# Side-chain changes in a nanobody against a LuxR family regulator

The target is a LuxR family transcriptional regulator from Enterobacteriaceae.

Target sequence: MKKTTCYVKTEIMEHDLTAHFWICPTLTASECCVFELLVKGYTVTQISERRSRSAKTVSIQKHQIYKKLGIRNDVTFWLDLSLSPYVKIKFEPAPVVS

Starting nanobody, numbered sequentially along the chain: DVQLVESGGGLVQPGGSLRLSCAASGFTISSYMMGWFRQAPGKEREFIGSITPSDSIFFYAVSEKGRFTISRDNSKNTLYLQMNSLRPEDTAVYYCAASESEDSPRDFAYWGQGTLVTVSS

Structure prediction before any mutation:
């Protein structure tokens, strides 16, 4: 498998920010999709419903993301993510609503 | 019925920029994983990158290292590839592609006919 960088761009409306995540080629495509929802604060149940996947599948994917990025648990999620050598994070002002 | 038509190719000097377009008909691109590939003479087709239906997740080949940016305009049903800092080795036919599956960022079922980009002084 050739290496593929995953880039996630998402809006954080409550803070008028656009968040950018550049992830080293360690996550699968499905894991990148789950990652986007995790950073938005979705629970495993909500991700399961949104992605039409079983909660067991989503839980496994979440576990793999945490392991691959060096995240210990839900409580430390953002601290560990910000310190992860596998992810670059940038925040910018959100664009004006068009 | 499904058709992808690339445009915007041409001759550009090294260090230059070019924006490719891919007009889609017969389907709505906002529901598909969309991607760009290229094929240089005598080479295998090479993945450049792709964008998910949500427009929030992008996959790029590591070799491109930020020179190329994928975007789309759903109101025009059009996919774009912005190419900066072009080099002679970027000379190739560039192809637009579509996939029904967002879980397979490199596997595409529908292809355009391509647009030629030549980078030469």
């Amino acid at each position: 498998m050739k290496k593929t960088t995953c880039y996630v761009k998402t809006e954080i409306m409550e803070h008028d920010l656009t968040a950018h995540f550049w992830i080293c080629p360690t996550l699968t495509a499905s894991e990148c999709c789950v990652f986007e929802l995790l950073v938005k604060g979705y629970t495993v149940t909500q991700i399961s419903e949104r992605r039409s996947r079983s909660a067991k599948t989503v839980s496994i994917q979440k576990h793999q993301i945490y392991k691959k990025l060096g995240i210990r648990n839900d409580v430390t999620f953002w601290l560990d993510l910000s310190l992860s050598p596998y992810v670059k994070i940038k925040f910018e002002p959100a664009p004006v609503v068009s | 019925d499904v058709q992808l038509v690339e445009s915007g190719g041409g001759l550009v000097q090294p260090g230059g920029s070019l924006r490719l377009s891919c007009a889609a008909s017969g389907f709505t691109i906002s529901s598909y994983m969309m991607g760009w590939f290229r094929q240089a003479p005598g080479k295998e087709r090479e993945f450049i990158g792709s964008i998910t239906p949500s427009d929030s997740i992008f996959f790029y080949a590591v070799s491109e290292k930020g020179r190329f940016t994928i975007s789309r305009d759903n109101s025009k049903n059009t996919l774009y590839l912005q190419m900066n800092s072009l080099r002679p080795e970027d000379t190739a036919v560039y192809y637009c592609a579509a996939s029904e599956s967002e879980d397979s960022p490199r596997d595409f079922a529908y292809w355009g006919q391509g647009t030629l980009v030549t980078v030469s002084s």

All structures and binding outcomes here are computer predictions, not measurements.

## Variant 1: F58L

With F58L, the binder is predicted to bind the target less readily. Phe58, in the binder's CDR2, forms a backbone hydrogen bond with Tyr7 on a target strand and rests against that residue. With leucine there is no reliable model of the complex, so we can only infer that the smaller side chain is a poor substitute for the ring. The starting design remains the reference, the best design so far, on which each change is made and judged.

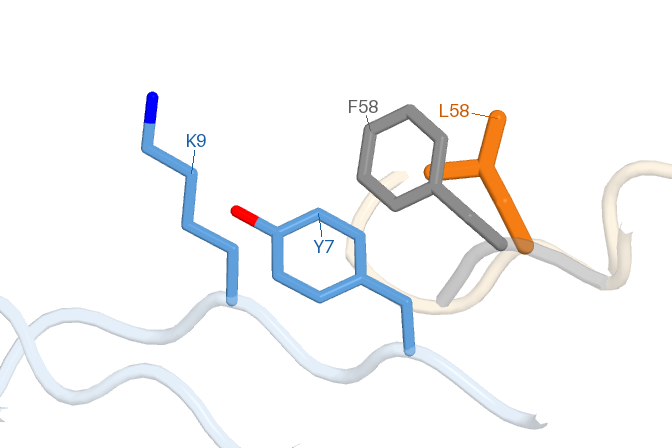
F58L beside target Tyr7 and Lys9, with the old side chain in gray, the new one in orange and target residues in blue. Throughout, dashed lines are the polar contacts of just the one model drawn; the text counts only contacts that most of the models share.

## Variant 2: D103E

Predicted affinity after D103E is essentially unchanged. Asp103, in the binder's CDR3, hydrogen-bonds to target Ser30 and forms salt bridges with target Arg51 and Arg53. Glutamate carries the same charge on a longer arm and reaches the same partners, which probably explains the tie. The reference keeps Asp103.

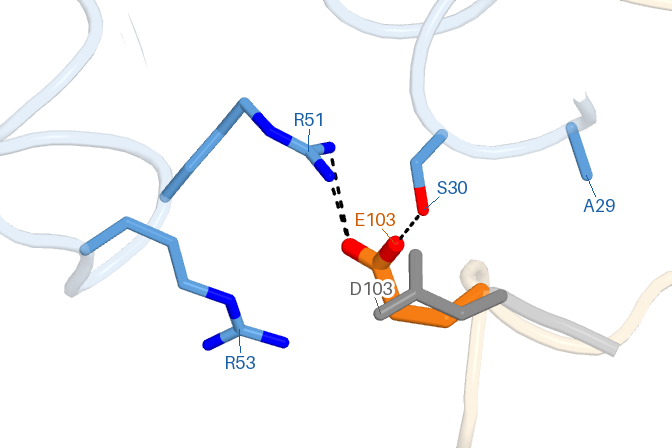
D103E with target Ala29, Ser30, Arg51 and Arg53.

## Variant 3: S56T

For predicted binding, S56T is beneficial. Binder Ser56, in CDR2, pairs its backbone with that of target Lys9 and hydrogen-bonds to Glu36 on a target helix. Threonine preserves these bonds and also nestles against Glu36, so its extra methyl group may improve the fit without sacrificing the hydroxyl. This variant becomes the reference.

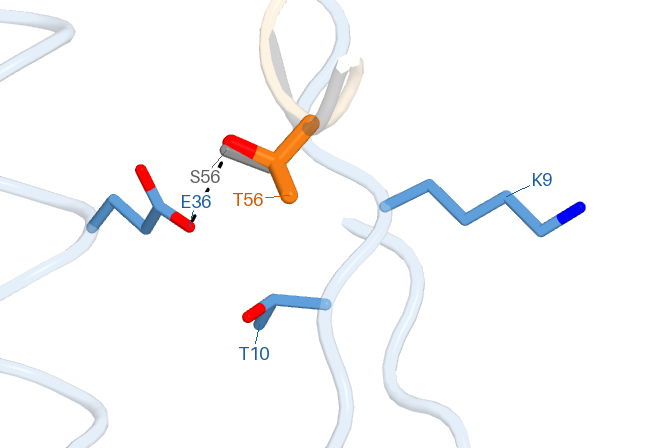
S56T with target Lys9, Thr10 and Glu36.

## Variant 4: F59Y

With F59Y, the binder is expected to bind far less readily. Its Phe59 lies between Thr4 and Cys6 of the target strand and Ala29 and Cys32 of the target helix. Tyrosine adds only a hydroxyl, yet the binder can no longer be placed with confidence. This largely nonpolar site plausibly lacks room or a partner for that group. Phe59 stays.

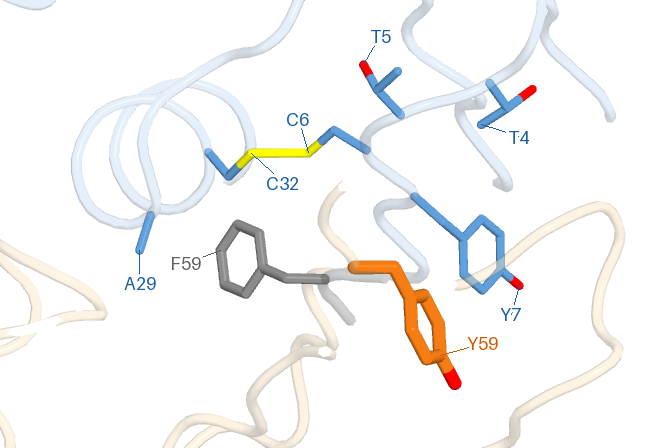
F59Y among target Thr4, Cys6, Ala29 and Cys32.

## Variant 5: T56W

Computed affinity after T56W is sharply reduced. Tryptophan retains the backbone bond to target Lys9 but gives up target Glu36, leaning on Lys9 and Glu11 instead. Elsewhere, binder Glu46 gains a salt bridge to target Lys2, while binder Tyr60 loses a hydrogen bond to target Thr5. The new contacts apparently cannot repay the lost ones, and Thr56 stays.

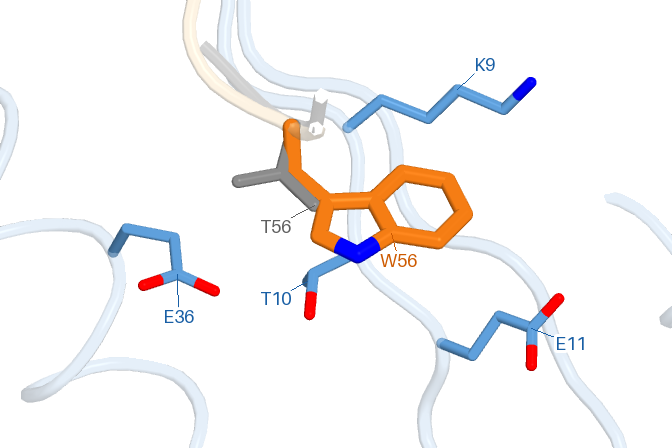
T56W with target Lys9, Glu11 and Glu36.

## Variant 6: F58W

For modelled binding, F58W is of little consequence. Tryptophan holds target Tyr7 as phenylalanine does and also reaches target Lys9. Meanwhile, packing is lost between binder Thr56 and target Glu36, and between binder Val62 and target Pro25. Gains and losses may cancel. The reference keeps Phe58.

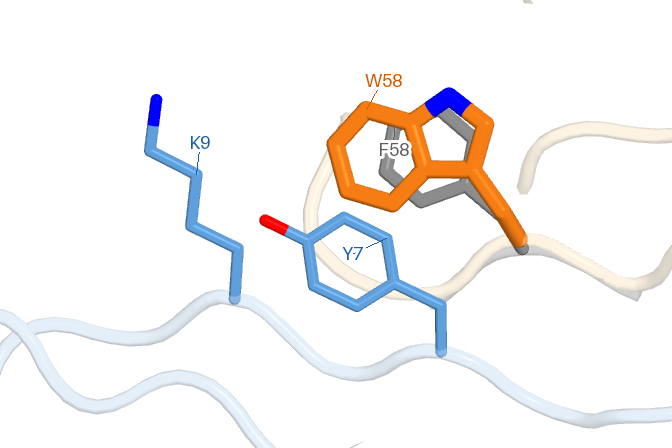
F58W beside target Tyr7 and Lys9.

## Variant 7: I57Y

With I57Y, the binder is predicted to bind much less readily. Its Ile57, in CDR2, sits against Cys32, Cys33 and Glu36 of the target helix. The variant yields no trustworthy arrangement to inspect, but a long, rigid ring probably fits badly where a compact aliphatic group lies. Ile57 stays.

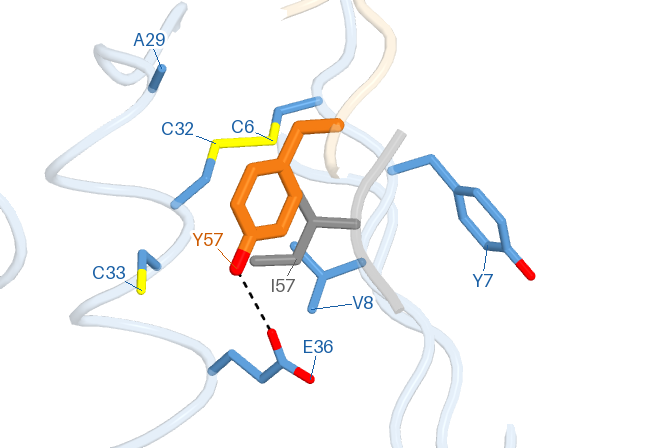
I57Y with target Val8, Cys32, Cys33 and Glu36.

## Variant 8: D55G

Predicted affinity after D55G is improved. Neither aspartate nor glycine at this CDR2 position makes lasting contact with the target, so contacts do not explain the gain. Glycine might ease a turn in the loop, or removing the charge might help. Gly55 joins Thr56 in the new reference.

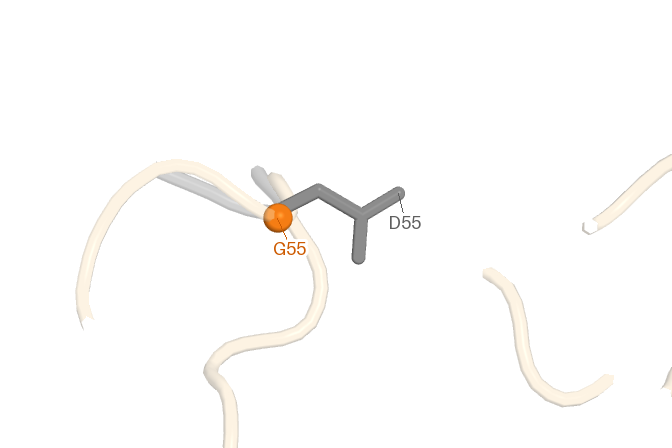
D55G, with no target residue near enough to be drawn.

## Variant 9: R106I

For predicted binding, R106I makes little difference. Binder Arg106, in CDR3, lies against target Lys2 and hydrogen-bonds to target Thr4 and the backbone of target Lys3. Isoleucine maintains none of these contacts, which suggests that they bring little net benefit, perhaps because they place arginine near another positive charge. The change is not carried forward.

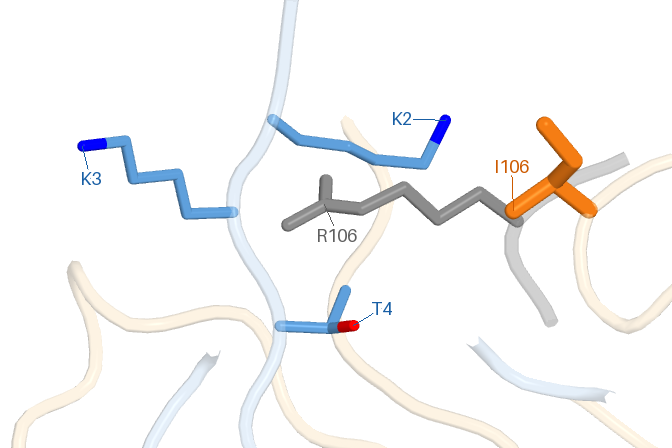
R106I with target Lys2, Lys3 and Thr4.

## Variant 10: F58T

With F58T, the binder is expected to bind less readily. Threonine keeps the backbone bond to target Tyr7 but loses the packing against it. Backbone pairing thus seems to be only part of this position's job, with the ring supplying useful surface. Phe58 stays.

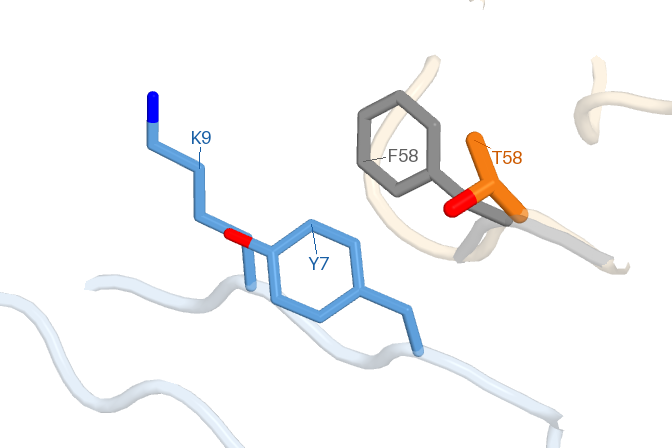
F58T beside target Tyr7 and Lys9.

## Variant 11: T56V

Modelled affinity after T56V is reduced. Valine has nearly the shape of threonine, with a methyl in place of the hydroxyl. It keeps the backbone bond to target Lys9 and touches target Glu36, but cannot hydrogen-bond to that carboxylate. Such a close comparison points to the hydroxyl as the useful feature, and Thr56 stays.

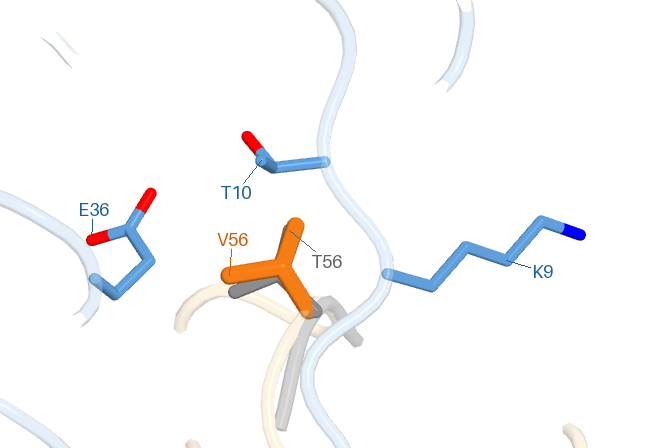
T56V with target Lys9, Thr10 and Glu36.

## Variant 12: T56Y

For predicted binding, T56Y is very harmful. Tyrosine lies against target Lys9 and Glu36 and preserves the backbone pairing, but the hydrogen bond to Glu36 disappears. Its hydroxyl, at the far end of a ring, is presumably in the wrong place to stand in for that of threonine. The reference is unchanged.

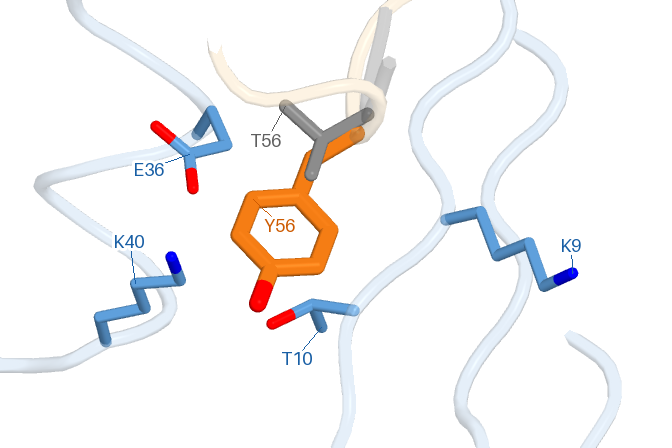
T56Y with target Lys9, Glu36 and Lys40.

## Variant 13: T56P

With T56P, the binder is predicted to bind far less readily. The backbone bond to target Lys9 survives, while the hydrogen bond to target Glu36 gives way to simple packing. Valine makes the same trade at a smaller cost, so proline's constrained backbone may add strain. Thr56 stays.

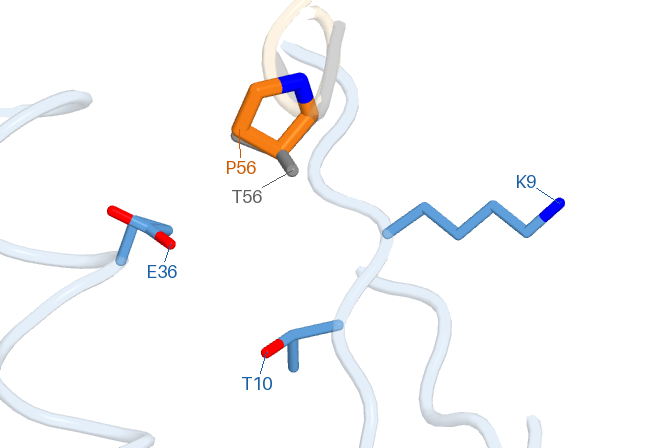
T56P with target Lys9, Thr10 and Glu36.

## Variant 14: T56I

Computed affinity after T56I is greatly reduced. Isoleucine also keeps the backbone bond to target Lys9 and meets target Glu36 with hydrocarbon instead of a hydroxyl. Its contacts match those of valine, and the larger penalty may reflect its extra bulk. The change is dropped.

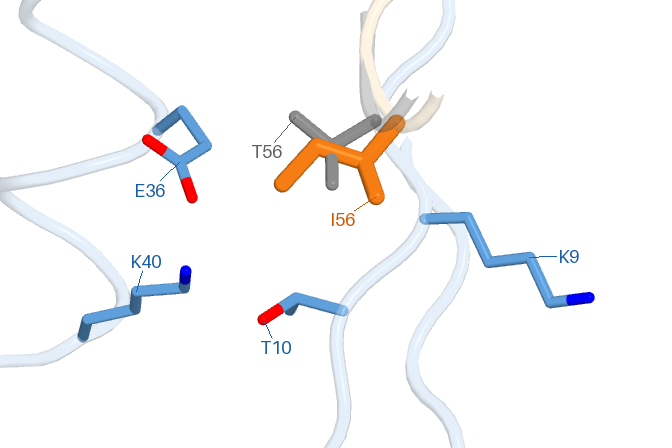
T56I with target Lys9, Glu36 and Lys40.

## Variant 15: R106Y

For modelled binding, R106Y is roughly neutral. Tyrosine leaves target Lys2 and Lys3, settles against target Met1 and Thr4, and still hydrogen-bonds to Thr4. Binder Phe47 replaces binder Phe59 against that threonine, and binder Asp103 loses its bond to target Ser30. Position 106 appears tolerant of quite different chemistry. The reference keeps Arg106.

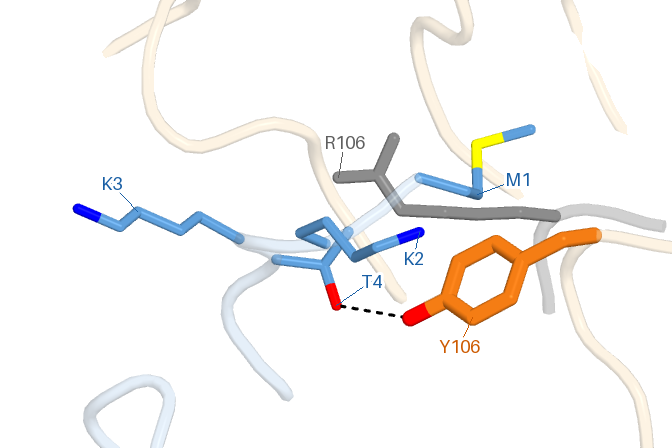
R106Y with target Met1, Lys2, Lys3 and Thr4.

## Variant 16: T56D

With T56D, the binder is expected to bind much less readily. The backbone still pairs with target Lys9, but a negative charge now sits beside target Glu36 where there was a hydrogen bond. Binder Ile57 also loses contact with target Cys32, and binder Tyr60 loses a hydrogen bond to target Thr5. Repulsion probably unsettles the neighboring interface. Thr56 stays.

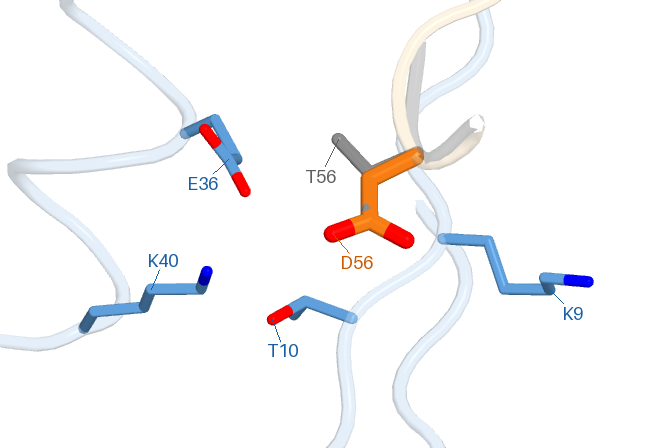
T56D with target Lys9, Glu36 and Lys40.

## Variant 17: F58R

Predicted affinity after F58R falls steeply. Arginine retains both the backbone bond and the packing with target Tyr7, so the contacts offer no explanation. A flexible, positive side chain near target Lys9 may be a poor replacement for an aromatic ring. Phe58 stays.

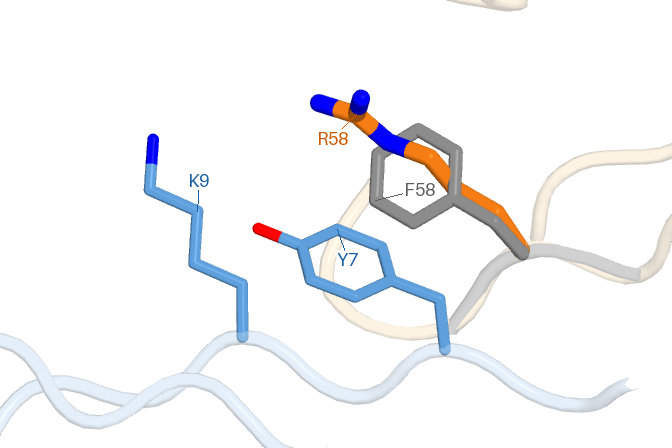
F58R beside target Tyr7 and Lys9.

## Variant 18: P105D

For predicted binding, P105D is beneficial. Binder Pro105, in CDR3, rests on target Ala29, whereas aspartate only grazes target Met1. Around target Thr4, binder Phe47 gains contact, binder Phe59 loses it, and binder Arg106 loses its hydrogen bond. These exchanges do not clearly explain the gain, though removing proline may let the loop settle differently. This variant becomes the reference.

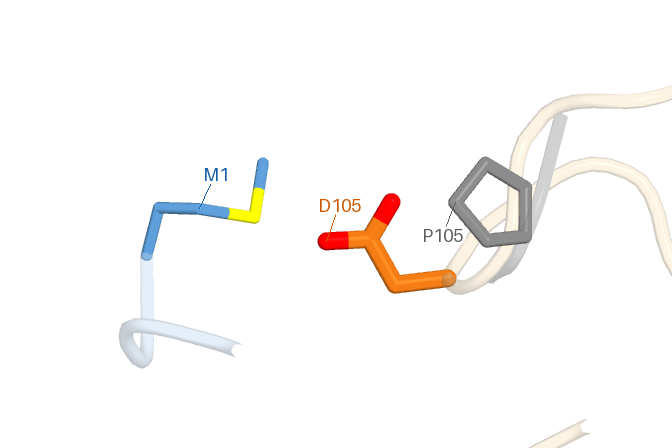
P105D near target Met1, with the old binder superimposed on the new pose.

## Variant 19: D103V

With D103V, the binder is predicted to bind about as before. In the current reference, Asp103 lacks its earlier salt bridges and merely brushes target Ala29, as valine does, so there is probably little to lose. Binder Phe59 regains contact with target Thr4, and binder Glu102 and Asp105 gain hydrogen bonds to target Ser30 and Thr4, respectively, without evident benefit. The reference keeps Asp103.

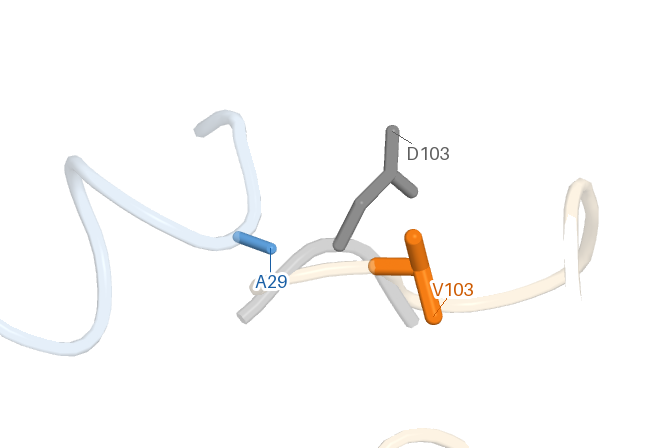
D103V beside target Ala29.

## The final design: D55G, S56T and P105D

The best design overall is variant 18, which carries D55G, S56T and P105D. Its predicted binding is far better than that of the starting nanobody, and its interface is modelled with confidence.

Final sequence: DVQLVESGGGLVQPGGSLRLSCAASGFTISSYMMGWFRQAPGKEREFIGSITPSGTIFFYAVSEKGRFTISRDNSKNTLYLQMNSLRPEDTAVYYCAASESEDSDRDFAYWGQGTLVTVSS

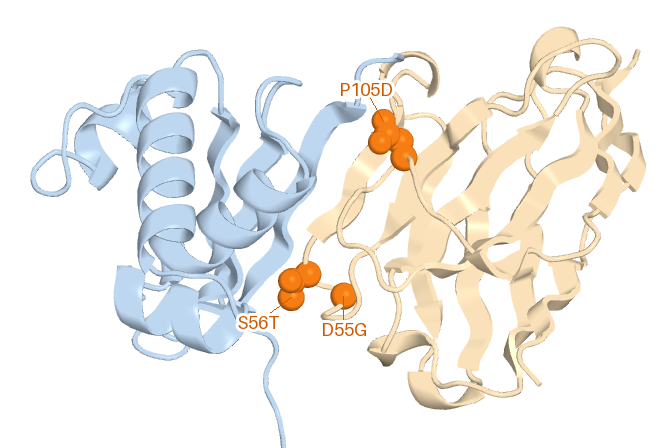
The whole final complex, with the target in pale blue, the binder in pale orange and side chains that differ from the start as orange spheres.

## What this target wants from a binder

The predictions favor a binder whose CDR2 and adjoining framework run alongside the target strand. Binder Thr56, Phe58, Tyr60 and Val62 pair through their backbones with target Lys9, Tyr7, Thr5 and Lys3, respectively. Many poorer variants keep the backbone bond at the changed position, so side chains matter as well.

At binder position 56, the favored side chain is small and offers a hydroxyl to target Glu36, with threonine ahead of serine. Aliphatic, aromatic and acidic replacements all fare worse, as does proline. Position 58 prefers an aromatic ring against target Tyr7: phenylalanine or tryptophan rather than leucine, threonine or arginine. Binder Ile57 and Phe59 supply nonpolar packing against the target helix and strand, and tyrosine, the only replacement tried, is best avoided at both.

CDR3 appears more forgiving. Binder Glu102 forms a salt bridge with target Arg51 in the final model, though its contribution is untested, and positions 103 and 106 tolerate the changes tried. Finally, the predictions favor Gly55 and Asp105 in the binder, which have little or no contact with the target and may act by shaping the loops that do.